# Nanobody mutations at the interface with PqqD

The target was the pyrroloquinoline quinone biosynthesis peptide chaperone PqqD from Tistrella.

Target sequence: MNGGELPDPSARPRLARGVRLRQDPVRNRIILLAPESVIEANPSALAVLKACTGEVTIAAMAADLAARFGADRALVEADIRRLIADLVRRRLVVLA

Starting nanobody (numbered sequentially along the chain): EVQLLESGGGLVQPGGSLRLSCAASGRTSSIRVMGWFRQAPGKGREFVATIRWSDGSTYYGDSVKGRFTISRDNSKNTAYLQMNSLRAEDTAVYYCAAIQKYVVAPNLPEFYDYWGQGTQVTVSS

Computed backbone of the complex, before any changes:
């Protein structure tokens, strides 16, 4: 995390090839991120991952989530940028 | 799997200060966020402050911004809440909470996986 650049809010993140979103019926929400890891996300992070289609900017994700969860838009945008940066570092998300 | 233990609550005069601590134990290596919420009688849990474990970034509720500071000591798996310029309206049970999942906008109590038992803060003249 430290030392990495945060993606610009105009970036359009996309799930990397082979990465899948899955819900586990035994638990509330579990995301299975292929091939070697299982990472859990709460509903706000899941909403971001579902929007990672290459067609939606980080800024647009932030506007949507701020409205849906009653949160400050600037804080949500910063959180999304941090989340995406981590996922890019892990090769689970690419920036188009 | 994670246990949270708050300490530092008590009775304080208006304008005074208190420092709350929240020690995490158990499976602590996966904690992503720690935060503080508070609950006054007859009210829901109000967001106070949150800190991301990885980079120390912080967010504050509007009612406490400028007066409260959240911090962390990763070597002790402990979060702190420094509360300055306390007012009667700050009287509440303060709860430490933690998230292990990826999260965006961690200001909602339903996003938190683990909770402490709470510590009472009373601001009284």

All structures and binding changes below were predicted computationally, and none was confirmed by measurement.

## Candidate 1

With histidine in place of Ser57 and isoleucine in place of Tyr59 in CDR2, plus histidine in place of Tyr102 in CDR3, predicted affinity was flagged as far lower.

In the starting nanobody, the first parent, Ser57 grazed target Arg82 and Tyr59 rested on target Leu75. Tyr102 lay against the target's Ile39, Ala41, Leu83 and Leu87. Polar histidine may have suited that greasy patch poorly, but no reliable pose emerged, and the parent stayed.

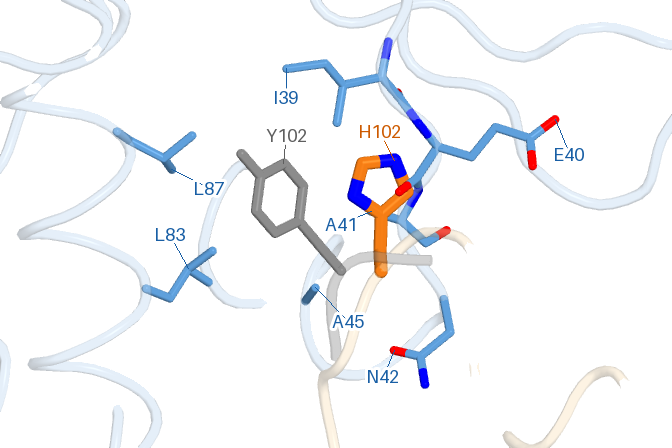
Histidine in place of Tyr102, overlaid on the parent's pose near target Ile39, Leu83 and Leu87 (old side chain gray, new orange, target blue). In every panel, a dashed line is a polar contact in that particular model; the text counts only contacts that most of the models share.

## Candidate 2

With leucine in place of Tyr102, alanine in place of Pro106 and lysine in place of Glu110, all in CDR3, the complex was predicted to form more readily.

Leu102 gave up tyrosine's hydrogen bonds to target Asp86 and Arg90 and its contact with Leu87. It kept the target's Ile39, Ala41 and Leu83, along with backbone pairing to Glu40 and Asn42. Ala106 made a backbone hydrogen bond to target Asp79, which proline, lacking an amide hydrogen, could not donate. Lys110 only brushed target Phe69, while binder Lys101 gained a salt bridge to target Glu40. The credit could not be divided, and all three mutations entered the new parent.

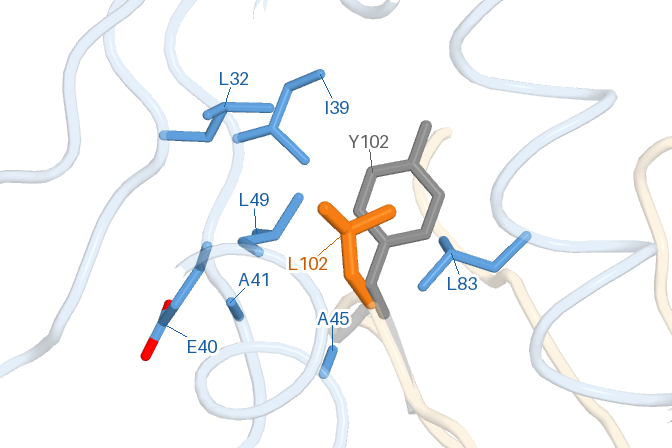
Leucine in place of Tyr102, beside target Ile39, Ala41 and Leu83.

## Candidate 3

For glutamine in place of Arg52 (CDR2), phenylalanine in place of Val104 and histidine in place of Phe111 (both CDR3), the computed call was much weaker binding.

Arg52 had formed a salt bridge with target Asp79, Val104 had nestled among the target's Ser44, Asp79, Ile80 and Leu83, and Phe111 had leaned on target Phe69. Lost charge or crowding at 104 were plausible causes, though the pose was too uncertain to check. The parent was kept.

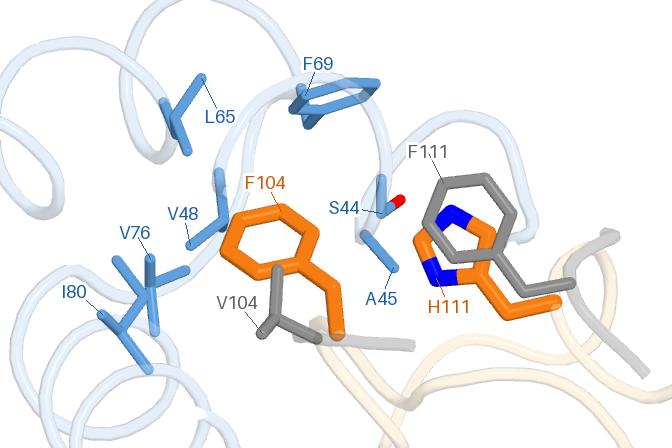
Phenylalanine in place of Val104 and histidine in place of Phe111, near target Ser44, Phe69 and Ile80.

## Candidate 4

The short version for methionine in place of Phe111: likely no change in predicted binding.

Both residues lay against target Ser44 and Phe69 and made a backbone hydrogen bond to target Asn42. A flexible hydrophobic chain apparently served as well as a ring. The parent retained phenylalanine.

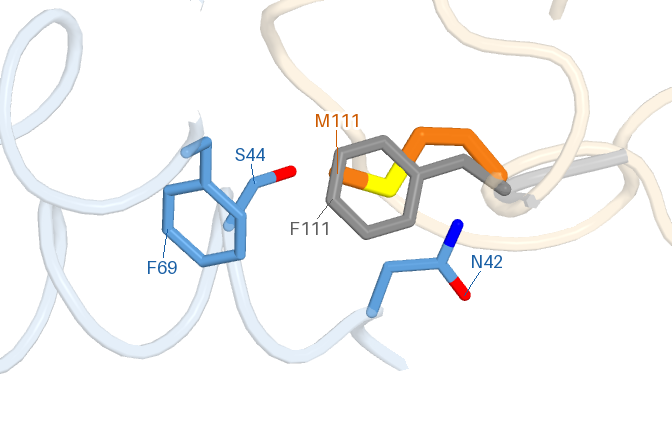
Methionine in place of Phe111, with target Asn42, Ser44 and Phe69.

## Candidate 5

Asparagine in place of Ser57 left the predicted affinity about where it was.

Either small polar residue touched target Arg82 and hydrogen-bonded to it, so the swap seemed to add nothing. Serine stayed.

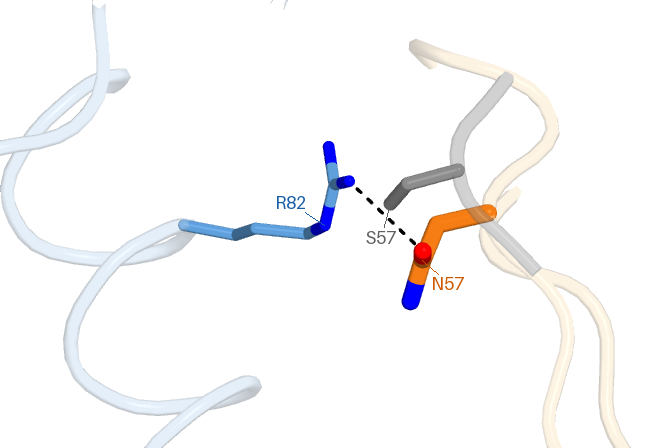
Asparagine in place of Ser57, next to target Arg82.

## Candidate 6

Histidine in place of Lys101, valine in place of Leu102 and leucine in place of Ala105, all in CDR3, drew a flag for sharply reduced predicted affinity.

No trustworthy pose was found. Histidine would probably weaken Lys101's salt bridge with target Glu40, valine might fall short of target Leu83, and leucine could crowd the spot where Ala105's backbone bonded to target Asp79. All three were discarded.

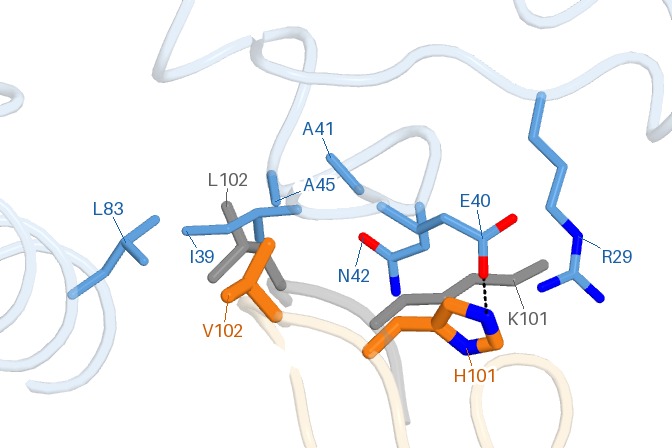
Valine in place of Leu102 and histidine in place of Lys101, near target Ile39, Glu40 and Leu83.

## Candidate 7

With phenylalanine in place of Arg52 and arginine in place of both Ala105 and Phe111, the complex was predicted to form far less readily.

The mutations removed the charge paired with target Asp79, added bulk at 105 and put a charge where Phe111 had met target Phe69. Without a dependable pose, these remained only suspects, and the parent stood.

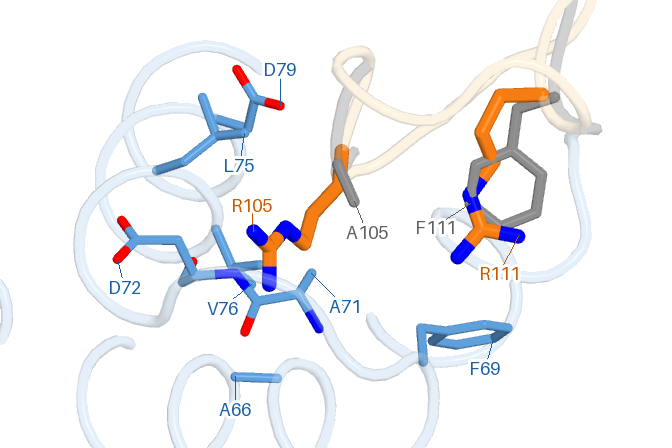
Arginine in place of Phe111 and Ala105, overlaid on the parent's pose near target Phe69, Val76 and Asp79.

## Candidate 8

For phenylalanine in place of Tyr59, arginine in place of Val103 (CDR3) and tyrosine in place of Phe111, the modelled call was binding far below the parent's.

Tyr59 had touched target Leu75, Val103 target Asn42, and Phe111 target Ser44 and Phe69. Arginine was the most drastic change chemically, but the candidate could not be placed with confidence and the cause stayed open. It was dropped.

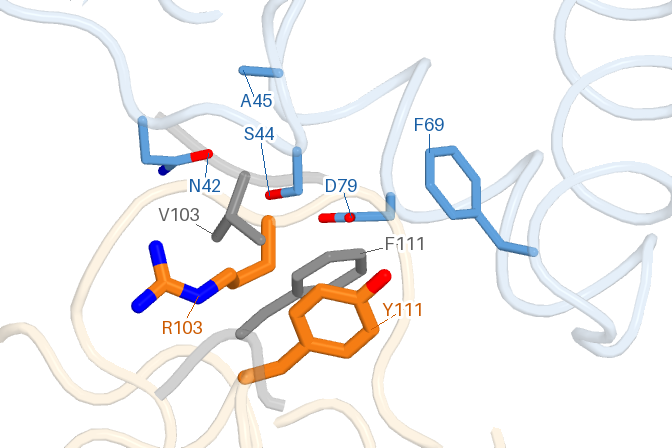
Tyrosine in place of Phe111 and arginine in place of Val103, near target Asn42, Ser44 and Phe69.

## Candidate 9

The short version for isoleucine in place of Val103: likely better binding, by prediction.

Isoleucine sat against target Asn42 as valine had. Binder Ile99 now reached Asn42 too, while Lys101 lost its salt bridge to target Glu40. The extra carbon may have made the loop fit more snugly, although the contacts explained the gain only in part. Ile103 was carried forward.

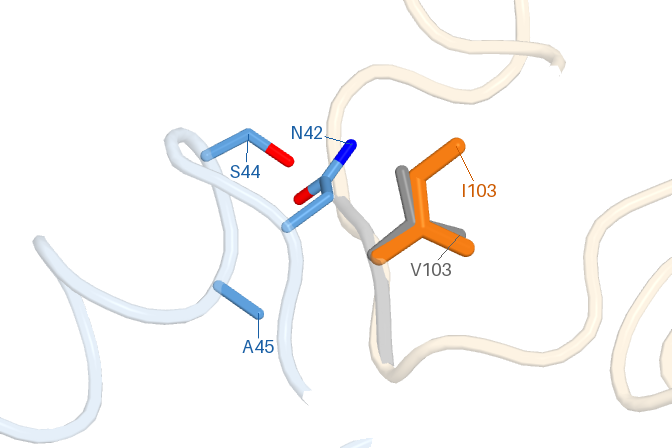
Isoleucine in place of Val103, with target Asn42, Ser44 and Ala45.

## Candidate 10

Glutamate in place of Asn107, in CDR3, boosted predicted affinity for the target.

Glutamate preserved the contact with target Leu75 and added a hydrogen bond to the backbone of target Asp72. Carboxylates are good partners for exposed backbone amides, and this bond presumably outweighed the like charge of nearby target Asp79. Glu107 joined the parent.

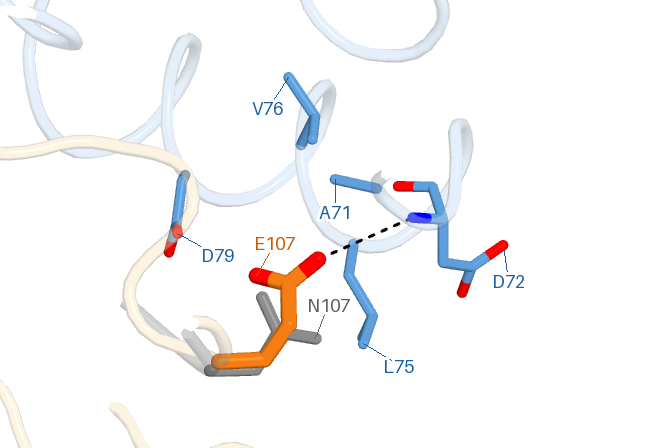
Glutamate in place of Asn107, near target Asp72, Leu75 and Asp79.

## Candidate 11

With phenylalanine in place of Arg32 (CDR1), valine in place of Ser54 (CDR2) and phenylalanine in place of Leu108 (CDR3), predicted affinity was flagged as steeply down.

Phe32 removed a like-charge approach to target Arg90 and touched target Ile39, while Val54 pressed a nonpolar group against target Asp86. Phe108 kept target Ala71 but lost Phe69. The hydrogen bonds from Glu107 to target Asp72 and Tyr59 to target Arg82 also vanished. The losses seemed to outweigh the new contacts, and the parent remained.

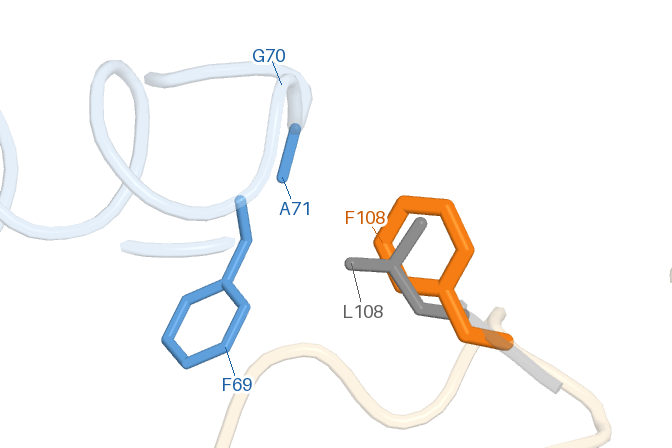
Phenylalanine in place of Leu108, by target Phe69, Gly70 and Ala71.

## Candidate 12

With tyrosine in place of Arg52, tryptophan in place of Lys101 and isoleucine in place of Leu108, the complex was expected to form much less readily.

Arg52's salt bridge to target Asp79 was again forfeited. A bulky ring replaced the lysine that had run along target Glu40 to Asn42, and the side chain facing target Phe69 changed shape. No convincing pose showed which mattered, and none was kept.

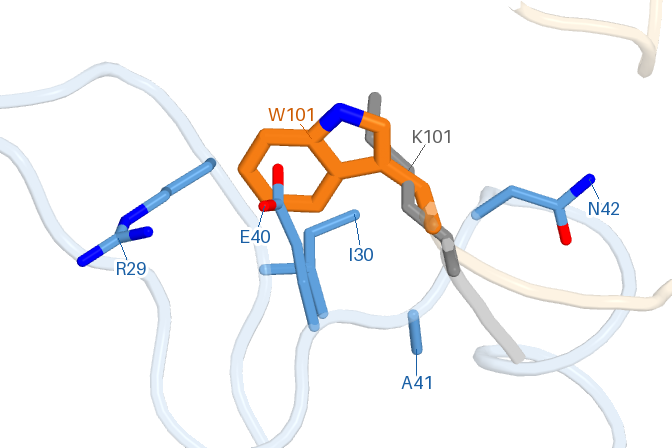
Tryptophan in place of Lys101, overlaid on the parent's pose near target Glu40, Ala41 and Asn42.

## Candidate 13

For glycine in place of Ser29 (CDR1), histidine in place of Tyr59 and methionine in place of Phe111, the computed call was stronger binding.

Position 29 made no lasting target contact either way, and Met111 reproduced phenylalanine's contacts. His59 kept the target's Leu75 and Ala78 but moved its hydrogen bond from Arg82 to Asp79. The binder's framework residue Phe47 also reached Leu75. The smaller ring may have allowed a closer approach, though it was not tested alone. All three mutations passed into the parent.

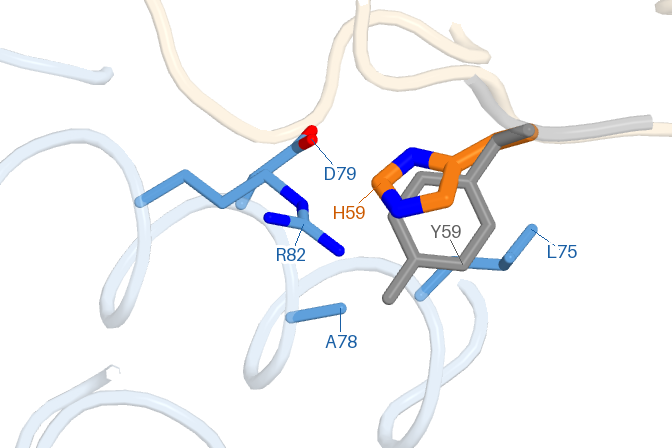
Histidine in place of Tyr59, with target Leu75, Ala78, Asp79 and Arg82.

## Candidate 14

The short version for phenylalanine in place of Leu102, alanine in place of Val104 and glycine in place of Leu108: much worse predicted binding.

Phe102 exchanged target Ala41 for Arg90. Ala104 still held target Ser44 but no longer reached Val48, Asp79, Ile80 or Leu83, and Gly108 let go of target Phe69 and Ala71. Stripping away so much hydrophobic contact probably hurt, even though the backbone bonds at 102 and 104 survived. The parent was unchanged.

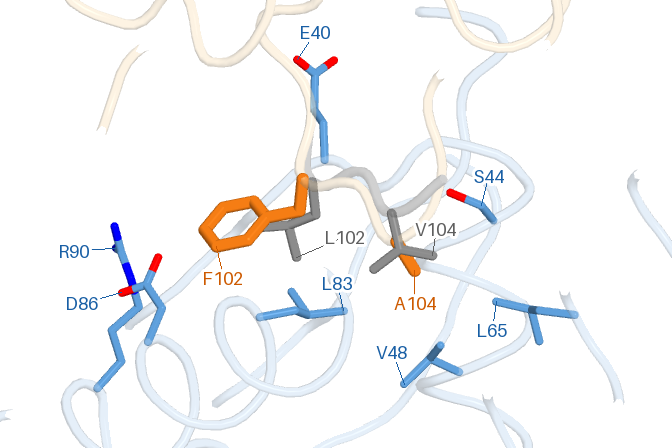
Phenylalanine in place of Leu102 and alanine in place of Val104, near target Ser44, Val48, Leu83 and Arg90.

## Candidate 15

Tyrosine in place of His59, asparagine in place of Leu108 and phenylalanine in place of Met111 severely compromised predicted affinity.

Tyr59 hydrogen-bonded to target Asp72 instead of Asp79, and Phe47 left target Leu75. Polar Asn108 only skimmed target Phe69, and position 111 lost its backbone bond to target Asn42. Since Tyr59 and Phe111 had served in earlier parents, Asn108 was a natural suspect, though an unproven one. The candidate was set aside.

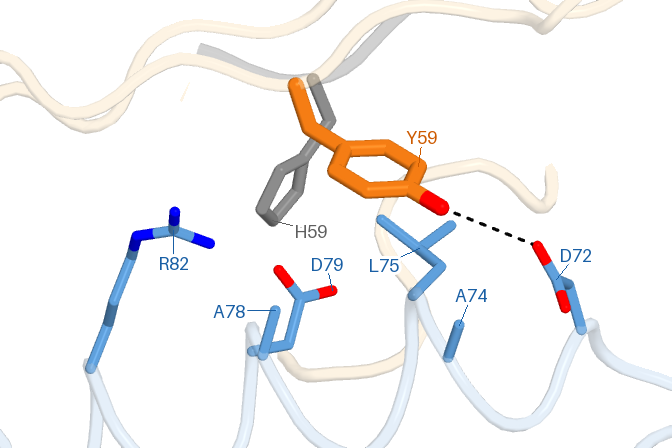
Tyrosine in place of His59, near target Asp72, Leu75 and Asp79.

## Candidate 16

For glutamate in place of His59, the predicted affinity flag stayed flat.

Glu59 kept target Leu75, gave up Ala78 and Asp79, and formed a salt bridge with target Arg82. Binder Asp55 lost its own bridge to that arginine, so the trades appeared to cancel. Histidine was retained.

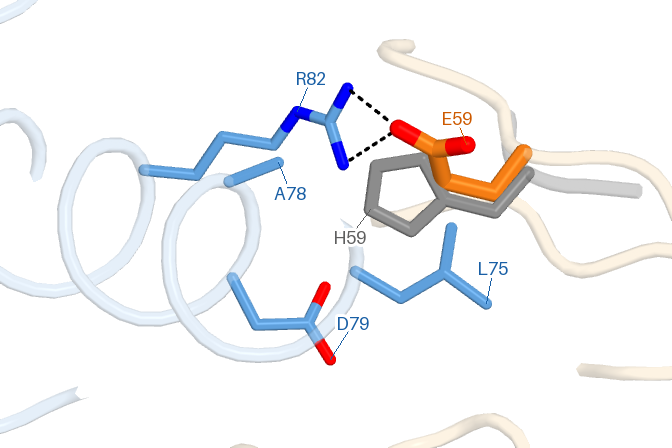
Glutamate in place of His59, with target Leu75, Asp79 and Arg82.

## Candidate 17

With serine in place of Ile99, phenylalanine in place of Leu102 and isoleucine in place of Lys110, all in CDR3, the modelled complex formed far less readily.

Ser99 lost target Asn42, and Ile110 made no stable contact. Phe102 reached target Leu87 but lost Ala41 and the backbone pairing with Glu40 and Asn42, while Val104 withdrew from target Val48 and Leu83. This suggested a displaced loop, although Phe102 had preserved the pairing in candidate 14. The parent stayed.

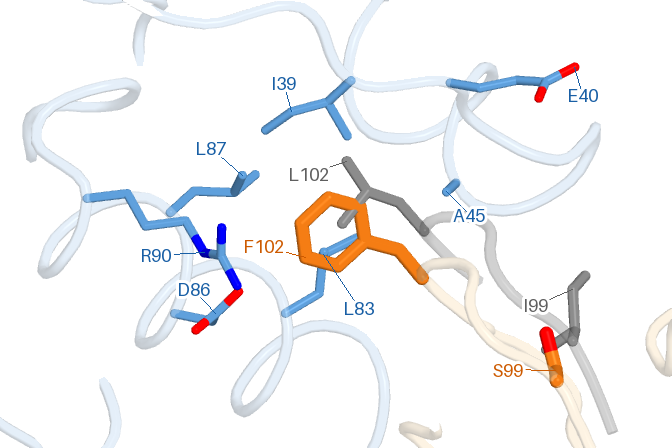
Phenylalanine in place of Leu102 and serine in place of Ile99, near target Ile39, Glu40, Leu83 and Leu87.

## The best design and what PqqD wants

Candidate 13 was the best overall, with far better predicted binding than the start. Its confidently modelled complex carried the new residues Gly29, His59, Leu102, Ile103, Ala106, Glu107, Lys110 and Met111.

Final sequence: EVQLLESGGGLVQPGGSLRLSCAASGRTGSIRVMGWFRQAPGKGREFVATIRWSDGSTHYGDSVKGRFTISRDNSKNTAYLQMNSLRAEDTAVYYCAAIQKLIVAAELPKMYDYWGQGTQVTVSS

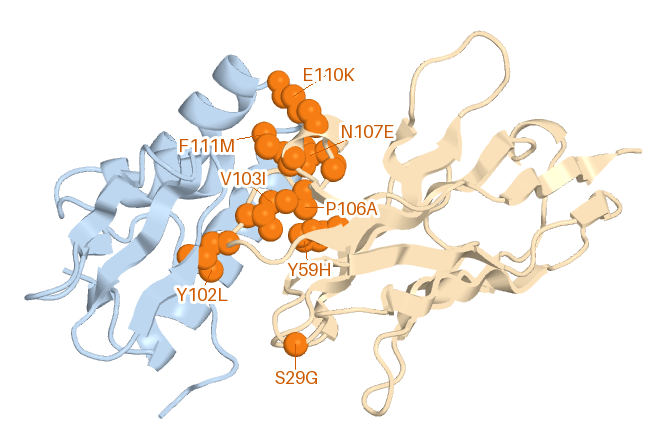
The final complex, with the target pale blue, the binder pale orange and the changed side chains as orange spheres.

The predictions favored a CDR3 anchored by its backbone: position 102 paired with target Glu40 and Asn42, 104 bonded to Ser44, and alanines 105 and 106 bonded to Asp79. Around these, they favored medium-sized hydrophobic side chains. Leu102 faced the target's Ile39 and Leu83, Ile103 its Asn42, Val104 its Val48 and Ile80, and Leu108 its Phe69, where methionine or phenylalanine at 111 did equally well.

The preferred polar contacts were Arg52 with target Asp79, Asp55 with target Arg82, Lys101 with target Glu40, and Glu107 with the backbone of target Asp72. Position 57 accepted serine or asparagine, and 59 accepted histidine or glutamate beside target Leu75.

The predictions argued against removing the charge at 52 or 101, enlarging Ala105, or replacing Val104 or Leu108. Those warnings came only from combined mutations, so they were less certain than the predicted gains from Ile103 and Glu107, each tested alone.